# Fitting a minibinder to a Chloroflexota aspartic protease

The starting design is a 94-residue minibinder that rests two helices against a retroviral-like aspartic protease family protein from Chloroflexota.

Target sequence: MTIFRFGPASGGEPSPIVSIDLTDEISHSTLSNLTALVDTGADGTLIPLNILQEAGFRPSRQRRRFYTAREDQSPEIVIGYSVLLRIGHFELHDVDIYASRSISEIILGRDVLNRLTFTYDGPQSILEILDAG

Starting binder sequence: SEEVDAVYAVLRQYNNLSYEERMGLAVLLDYLDGNEDRATARRHLRAALRSARRRIREARRSGRASRRQIRRLIRLYESLRRLYERFLGEYEED

Modelled complex:
């Protein structure tokens, strides 16, 4: 399935959400049918920390500083995980996702989105993945 | 490096670290890479040690944790303390 209808956001406009699967490239554990927000304003792809810990995913050697909008906070240092990301029929290998406590939903950022060709159709409230790669 | 490897060994060995414990190890990695100062690394790893000690105390008080579970929490505390003393100087609690 390569077409995703917008979903409800927290009190806001319908948002481009997609369904993804993640497979840890180290442990091979898999999380299926996760909901993720497509966010072209995000540099990196982030996941709530508790989701990965419960699934037994293993840290990679990557980490990043994650700056929140809150001005009185030091940046969170988020540990990376190397995963296979499936969206529809498309598979993306060697995706680095970062576990953060500062978010409540999975955010697909430009590190993933720049590897996709997709359309955002606001009037029909759909997002369609056309190609990966 | 051998120093960074020692920190990742702890991260990989324990799959249920608290937020404070993970953050303390992550900040220690930044310190070892030259991207964070020592005082900040000390502060965060001390918070990790406090979290690990609190978890041991809570496990003993609950009466629901097995001996093996408590020993694993103690090993986590000792691993964090060992990293602190190896990289950040003498650790004194209380």
């Amino acid at each position: 399935m390569t077409i995703f209808r917008f979903g409800p956001a927290s009190g806001g406009e319908p948002s481009p959400i997609v369904s993804i699967d993640l497979t840890d490239e180290i442990s091979h554990s898999t999380l299926s049918n996760l909901t993720a927000l497509v966010d072209t304003g995000a540099d990196g792809t982030l996941i709530p920390l508790n989701i990965l810990q419960e699934a037994g995913f293993r840290p990679s050697r990557q980490r990043r500083r994650f700056y929140t909008a809150r001005e009185d906070q030091s940046p969170e240092i988020v540990i990376g995980y190397s995963v296979l990301l499936r969206i529809g029929h498309f598979e993306l290998h060697d995706v680095d996702i970062y576990a953060s406590r500062s978010i409540s939903e999975i955010i697909l950022g430009r590190d993933v989105l720049n590897r996709l060709t997709f359309t955002y159709d606001g009037p029909q409230s759909i997002l369609e993945i056309l190609d990966a790669g | 490096s051998e120093e960074v490897d020692a920190v990742y060994a702890v991260l990989r060995q324990y799959n249920n670290l608290s937020y404070e414990e993970r953050m303390g190890l992550a900040v220690l990695l930044d310190y070892l890479d030259g991207n964070e100062d020592r005082a900040t690394a000390r502060r965060h790893l001390r918070a990790a040690l406090r979290s690990a000690r609190r978890r041991i105390r809570e496990a003993r008080r609950s009466g629901r944790a097995s001996r093996r579970q408590i020993r694993r929490l103690i090993r986590l505390y000792e691993s964090l303390r060992r990293l602190y003393e190896r990289f950040l100087g003498e650790y004194e609690e209380d």

All structures and binding outcomes here are computed, and none has been checked by experiment.

On the binder's first helix, Asp5 forms a salt bridge with target Arg61, while Tyr8 and Arg12 hydrogen-bond to the backbone of the same target loop. The second helix lies across the target's Leu49, Glu76, Ile77 and Ile79. Further along, the binder's Asp30, Asp33 and Glu36 form an acidic cluster facing target Arg63 and Arg65.

Each round alters the best design so far, called the reference, and is judged against it. Replacements are always in the binder.

## Round 1: Y19A

Binder Tyr19, on the second helix, lies against target Glu76 and Arg101. What happens when its ring gives way to a methyl group?

Result: The variant is predicted to bind more weakly, and the reference stays. No reliable bound arrangement emerges, plausibly because alanine cannot cover the surface that the ring does.

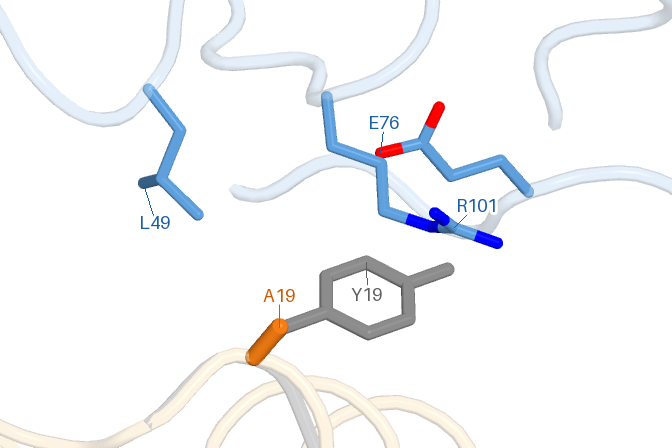
Y19A laid onto the reference's pose, with the old side chain gray, the new one orange, and target Leu49, Glu76 and Arg101 blue. Each close-up shows one of several predicted models, with close polar atoms joined by dashes; the discussion ignores those that don't recur across predictions.

## Round 2: V27A

Val27, on the binder's second helix, only grazes target Ile77. Does trimming it to alanine matter?

Result: Predicted affinity is lower, so valine remains. The variant's placement is uncertain, and so slight a contact does not readily explain the loss.

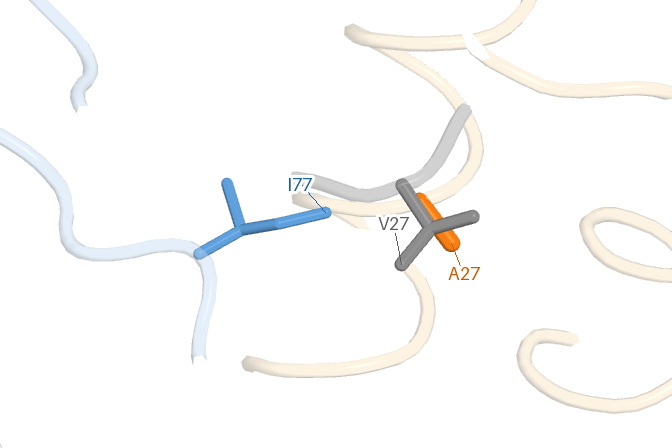
V27A beside target Ile77.

## Round 3: Y19W

How does tryptophan's double ring fare where binder Tyr19 meets target Glu76 and Arg101?

Result: It comes out ahead in the prediction, and Y19W enters the reference. Trp19 touches the same two target residues, and its broader face may cover more of their long side chains.

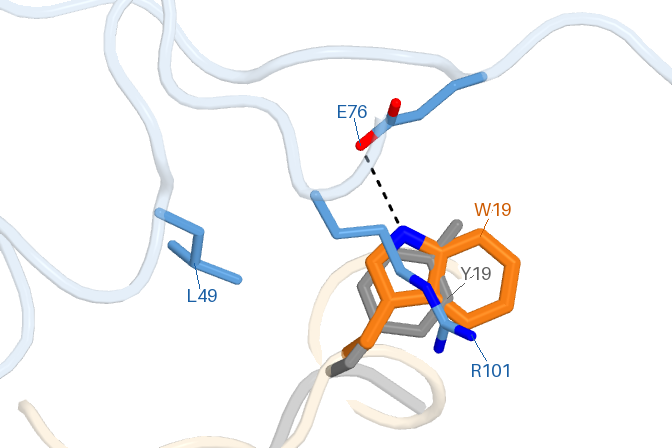
Y19W with target Leu49, Glu76 and Arg101.

## Round 4: D30A and E36R

On the binder's second helix, Asp30 forms salt bridges with target Arg63 and Arg65. Binder Glu36, in the following loop, also pairs with Arg65. What if one acid becomes neutral and the other positive?

Result: This is a far poorer predicted binder, with no dependable fit, and it is dropped. Removing the salt bridges while bringing a positive charge toward the target's arginines probably hurts, though the two effects cannot be separated.

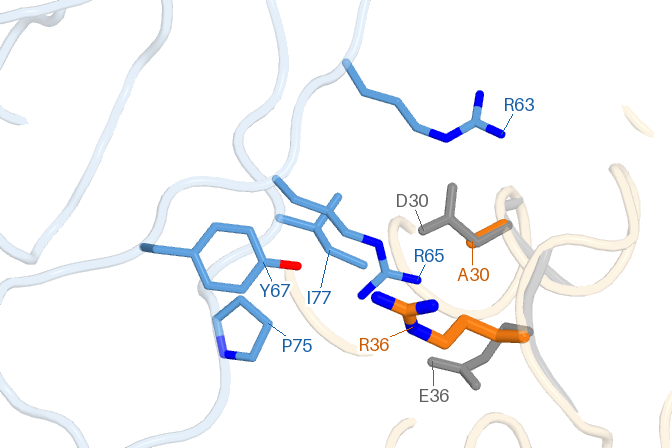
D30A and E36R laid onto the reference's pose, near target Arg63, Arg65 and Ile77.

## Round 5: A26R

Ala26 sits on the binder's second helix, against target Ile77. How does a long, charged arginine do here?

Result: Predicted affinity is much lower, and alanine stays. The complex is left poorly defined, suggesting that this close, nonpolar contact cannot accommodate arginine's bulk or charge.

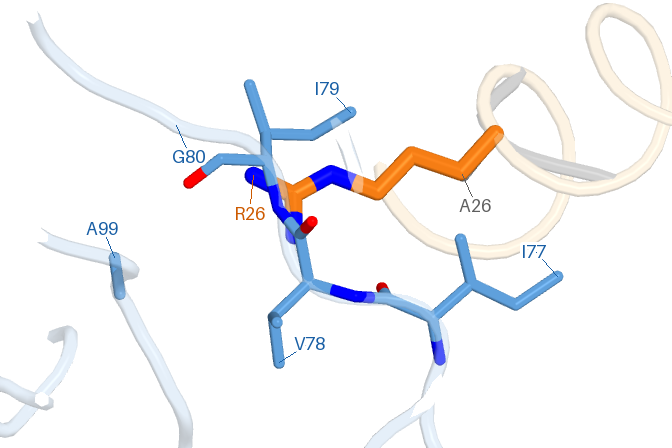
A26R superimposed on the reference's pose, with target Ile77, Val78 and Ile79.

## Round 6: Y8Q and L11Y

On the binder's first helix, Tyr8 leans on target Arg61 and hydrogen-bonds to its backbone, while Leu11 just brushes target Pro59 and Ile79. What follows when position 8 loses a ring and position 11 gains one?

Result: The pair comes out far behind in the prediction and is discarded. No clear binding mode appears. Glutamine may miss the tyrosine's contacts, the new ring may crowd the interface, or both.

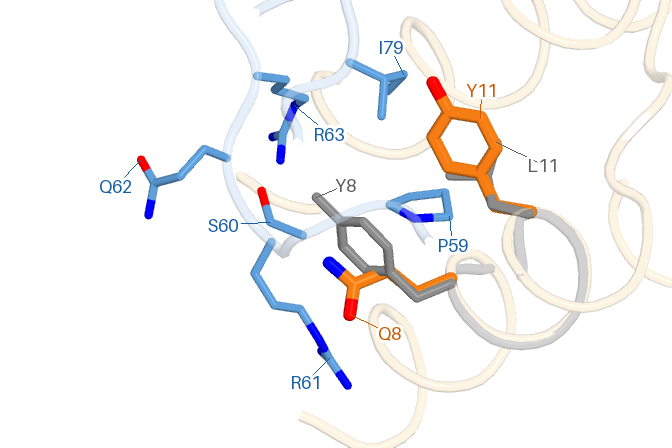
Y8Q and L11Y laid onto the reference's pose, near target Pro59, Arg61 and Ile79.

## Round 7: W19E

Binder Trp19 touches both an acid and a base on the target, Glu76 and Arg101. What does glutamate do in that company?

Result: The variant is predicted to bind much more weakly, so tryptophan is retained. The binder finds no convincing position. Any attraction to Arg101 seems outweighed by lost ring packing and possible repulsion from Glu76.

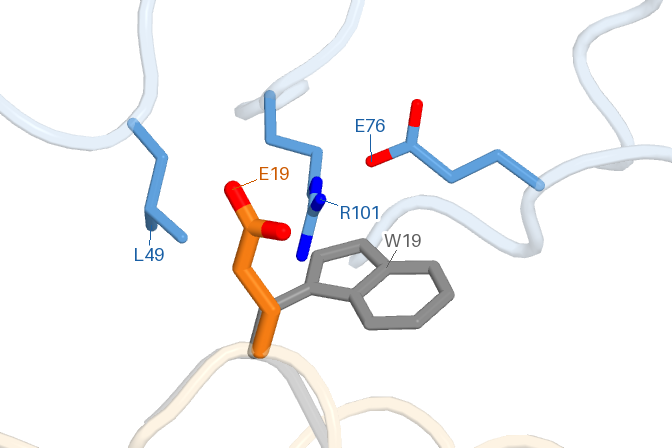
W19E superimposed on the reference's pose, with target Leu49, Glu76 and Arg101.

## Round 8: E36D

The binder's loop residue Glu36 pairs with target Arg65. What comes of shortening it by one carbon?

Result: Predicted affinity is about the same, and the reference keeps glutamate. Asp36 makes the same salt bridge, perhaps because the loop and the flexible arginine absorb the difference in reach.

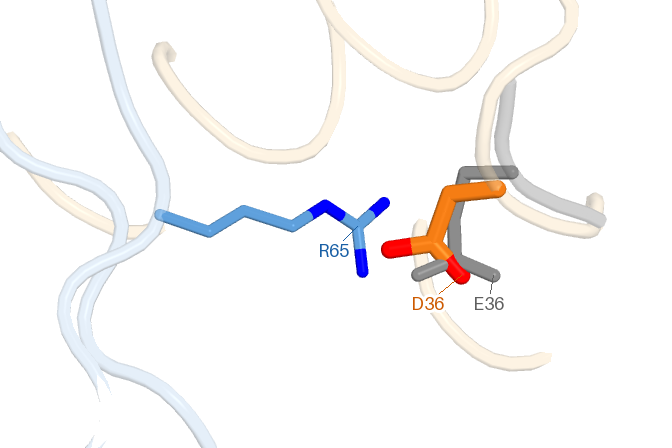
E36D opposite target Arg65.

## Round 9: R22Y and A26V

On the binder's second helix, Arg22 contacts target Leu49 and hydrogen-bonds to target Tyr81, while Ala26 meets target Ile77. How do an aromatic ring and a branched side chain serve in their places?

Result: The design is a poorer predicted binder, and neither replacement is adopted. Its docking is uncertain. Valine may be too bulky at position 26, but this round alone cannot assign the blame.

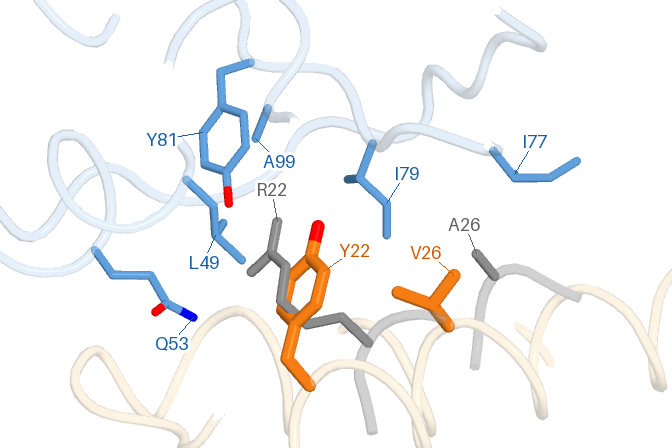
R22Y and A26V among target Leu49, Ile77, Ile79 and Tyr81.

## Round 10: Y8F and E36D

Binder Tyr8 rests on target Arg61 and bonds to its backbone, and binder Glu36 pairs with target Arg65. What if the tyrosine loses its hydroxyl while the acid is shortened?

Result: Predicted affinity is far lower, no trustworthy complex emerges, and the reference stands. Since E36D alone makes little difference on this same reference, Y8F is the likely cause. That points to the hydroxyl as an important hydrogen-bonding group.

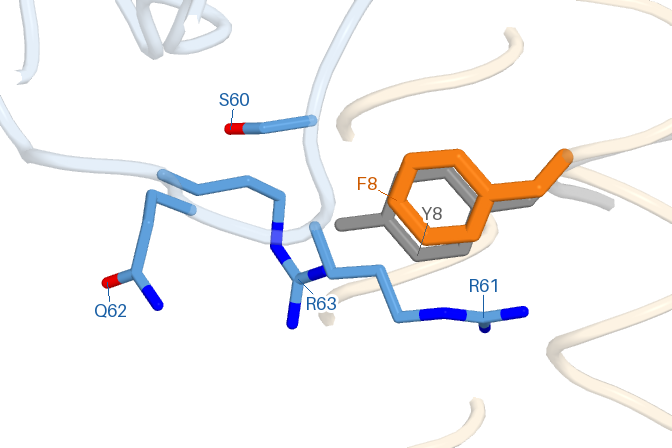
Y8F beside target Ser60, Arg61, Gln62 and Arg63.

## Round 11: M23Q and D30Q

Met23, on the binder's second helix, lies over target Glu76 and Ile77, and binder Asp30 pairs with target Arg63 and Arg65. What is the effect of glutamine at both positions?

Result: The variant is predicted to bind more tightly and becomes the reference. Gln23 hydrogen-bonds to the backbone of target Ile77, while Gln30 touches Ile77 and bonds to target Arg63. Binder Tyr8 gains hydrogen bonds to the target's Ser60 backbone and Arg63, although binder Leu29 loses its backbone bond to that arginine.

The new bonds apparently compensate for the lost salt bridges, but neither replacement can be credited alone.

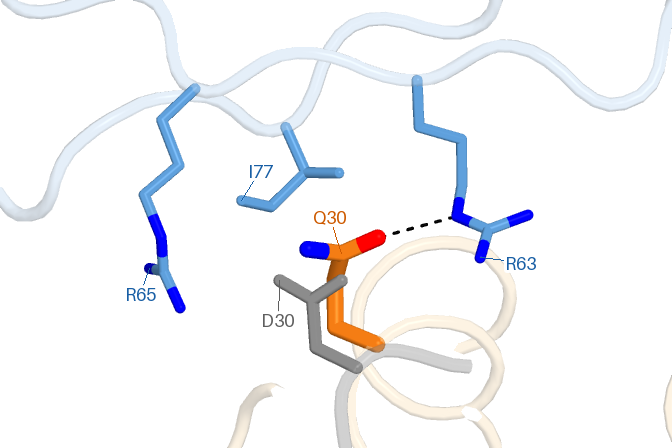
D30Q with target Arg63, Arg65 and Ile77.

## Round 12: R12I and R22Q

Arg12, on the binder's first helix, touches target Pro59 and sits near the like charge of target Arg58. Binder Arg22 contacts target Leu49 and Tyr81. What happens when both arginines give way to neutral residues?

Result: The two designs come out about level in the prediction, so the reference is unchanged. Ile12 nestles against Arg58 and Pro59, and Gln22 keeps the Leu49 contact without the hydrogen bond to Tyr81. Relief from repulsion may offset that loss, or both changes may matter little.

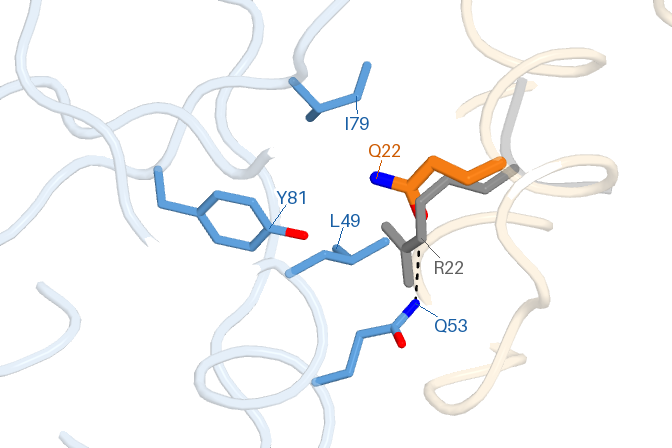
R22Q near target Leu49, Gln53, Ile79 and Tyr81.

## Round 13: R22E and A26R

Binder Arg22 reaches target Leu49 and Tyr81, and binder Ala26 now meets target Ile77 and Ile79. How does an acid at 22 work with an arginine one helical turn away?

Result: This design is predicted to bind far more weakly and is set aside. It has no well-defined placement. A26R causes a large predicted loss by itself in round 5 and may suffice here, leaving the glutamate's contribution unknown.

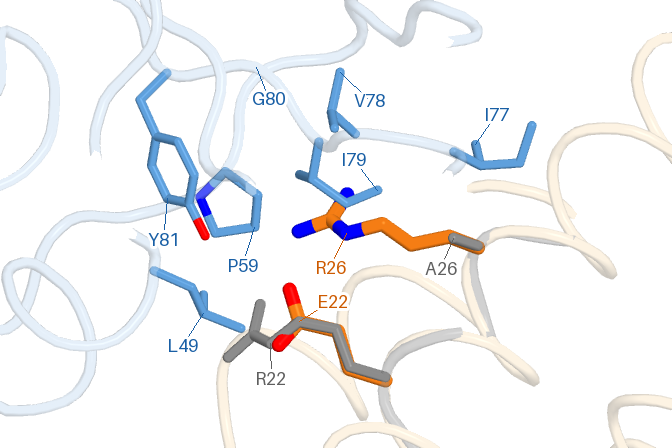
R22E and A26R laid onto the reference's pose, with target Leu49, Ile77, Ile79 and Tyr81.

## Round 14: R22Y

Binder Arg22 still lies against target Leu49 and hydrogen-bonds to target Tyr81. What does tyrosine do as the only replacement?

Result: Predicted affinity is higher, and R22Y is carried forward. The ring settles among target Leu49, Val78, Ile79 and Ala99, and the residue hydrogen-bonds to the Ile79 backbone. Binder Tyr8 and Leu11 gain packing with Ile79, as does binder Trp19 with Leu49, while binder Gln30 loses its bond to target Arg63.

Tyrosine seems to suit a nonpolar patch with backbone available for bonding. This casts suspicion on A26V in round 9, although the reference has changed since then.

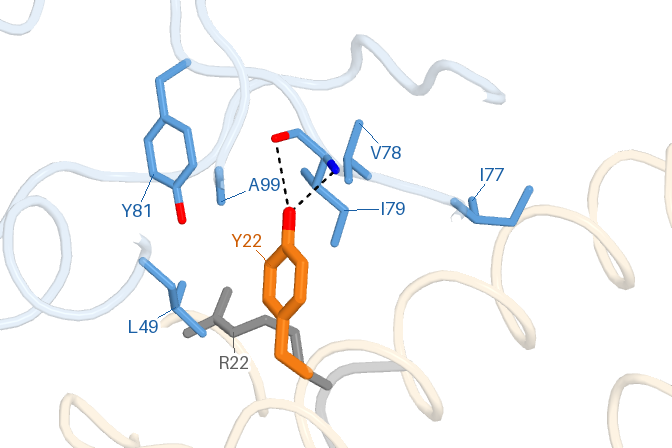
R22Y among target Leu49, Val78, Ile79, Tyr81 and Ala99.

## Round 15: W19Y and L29A

Binder Trp19 now contacts target Leu49, Ala99, Ser100 and Arg101. Further along the same helix, Leu29 touches target Arg63 and Ile79. What if both side chains shrink?

Result: The variant is a better predicted binder and takes over as the reference. Tyr19 lies against target Glu76 and Arg101, and Ala29 still meets Arg63. Binder Leu11 picks up target Pro59, and binder Tyr14 and Asn15 engage target Gln53. Binder Leu17 loses its backbone bond to Gln53, and binder Glu20 its salt bridge with Arg101.

These scattered changes suggest that the binder reseats itself, though which replacement drives the gain is unresolved.

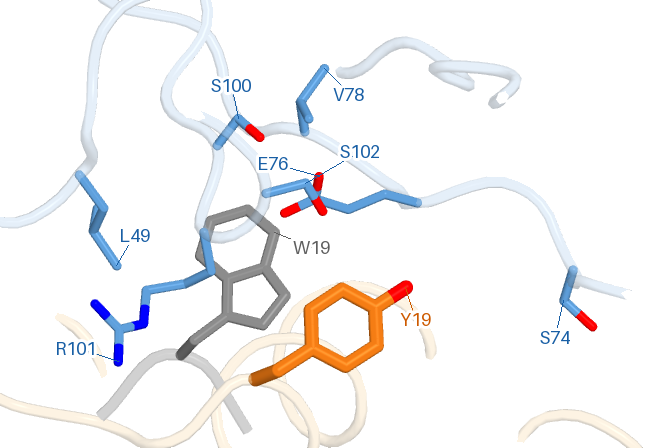
W19Y with target Leu49, Glu76, Ser100 and Arg101.

## Round 16: Y8R and L11F

Binder Tyr8 now touches target Pro59, Ser60, Arg61 and Ile79, and hydrogen-bonds to the target's Ser60 backbone and Arg63. Binder Leu11 rests on Pro59 and Ile79. How do arginine and phenylalanine compare?

Result: They come out far behind in the prediction, and neither is kept. The bound orientation is unclear. An arginine at position 8 could be repelled by the target's arginines, and phenylalanine may not fit where leucine does.

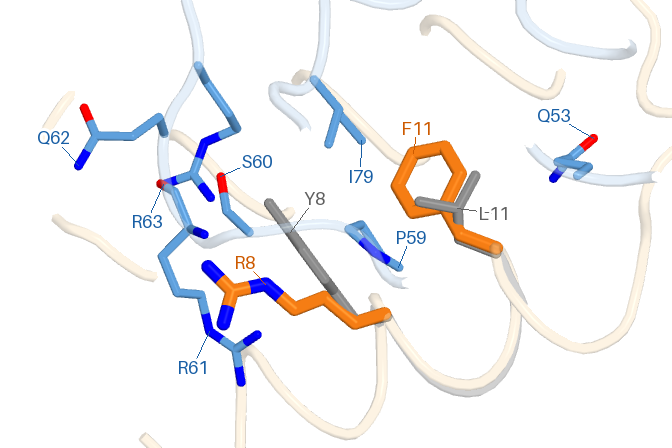
Y8R and L11F superimposed on the reference's pose, near target Pro59, Arg61, Arg63 and Ile79.

## Round 17: Y19A

Binder Tyr19 again meets target Glu76 and Arg101, now with Tyr22 as a neighbor on its helix. What does alanine do in this setting?

Result: Predicted affinity is lower, so tyrosine stays. Ala19 retains contact with Arg101 but not Glu76, and binder Tyr22 loses touch with target Ala99. The ring at 19 probably supplies contact surface and also helps seat its neighbor.

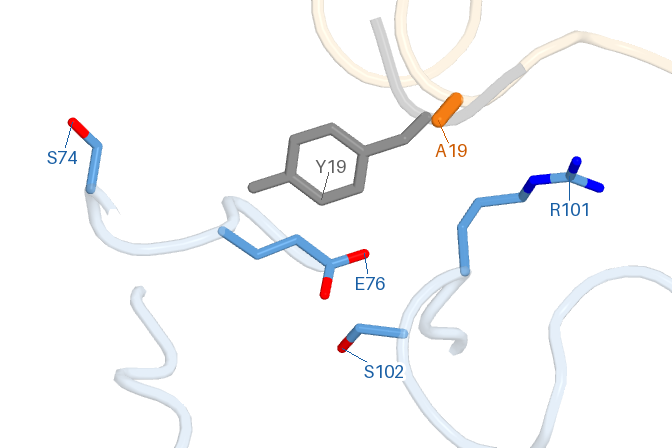
Y19A beside target Ser74, Glu76, Arg101 and Ser102.

## Round 18: L17F and A29L

Leu17, in the loop between the binder's first two helices, bonds through its backbone to target Arg101. Binder Ala29 touches target Arg63. What follows from enlarging both?

Result: The variant is predicted to bind more weakly and is not adopted. Phe17 and Leu29 preserve those contacts, but binder Leu11 parts from target Pro59. The added bulk may shift the binder, though neither replacement is isolated.

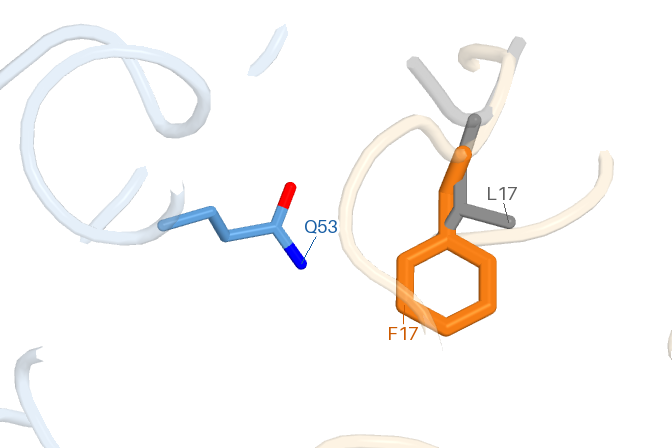
L17F near target Gln53.

## The final design

The best design is the reference from round 15, a far better predicted binder than the start. It carries R22Y, M23Q, L29A and D30Q, with position 19 back at tyrosine. Its modelled interface is well defined, and binder Gln30 again hydrogen-bonds to target Arg63.

Final binder sequence: SEEVDAVYAVLRQYNNLSYEEYQGLAVLAQYLDGNEDRATARRHLRAALRSARRRIREARRSGRASRRQIRRLIRLYESLRRLYERFLGEYEED

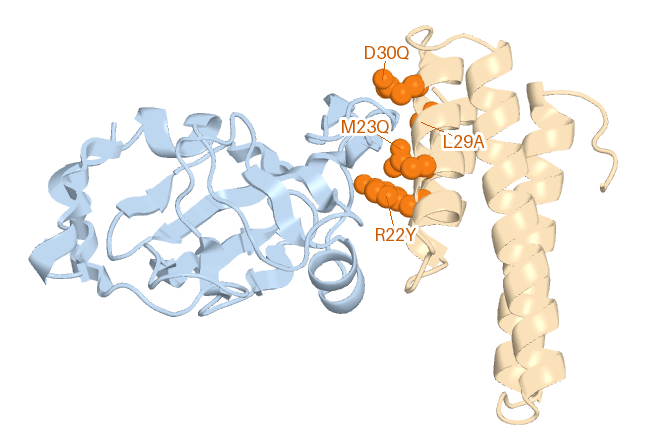
The whole final complex, with the target pale blue, the binder pale orange, and side chains that differ from the start as orange spheres.

## What does this target want from a binder?

The predictions favor three aromatic anchors on the binder. Tyr8 packs and hydrogen-bonds along the target loop around Ser60, apparently relying on its hydroxyl. Tyr22 covers target Leu49, Ile79 and Ala99 while bonding to backbone. Position 19 does well with tyrosine or tryptophan against target Arg101, and poorly with alanine or glutamate.

Around target Ile77 and Ile79, they favor a close fit from the binder's Leu11, Ala26 and Val27. Glutamines at binder positions 23 and 30 are favored as a pair, bonding to the target's Ile77 backbone and Arg63. Alanine at 29 has support only from combined replacements. Binder Asp5 and Asp33 keep their salt bridges to target Arg61 and Arg63, though neither is tested, while positions 12 and 36 appear to allow some variation.

The predictions argue against arginine at binder position 26 and against trimming Val27. With less certainty, because the evidence comes from paired replacements, they also disfavor replacing Tyr8, placing valine at 26 or a ring at 11, and shifting the acidic cluster toward positive charge where it faces the target's arginines.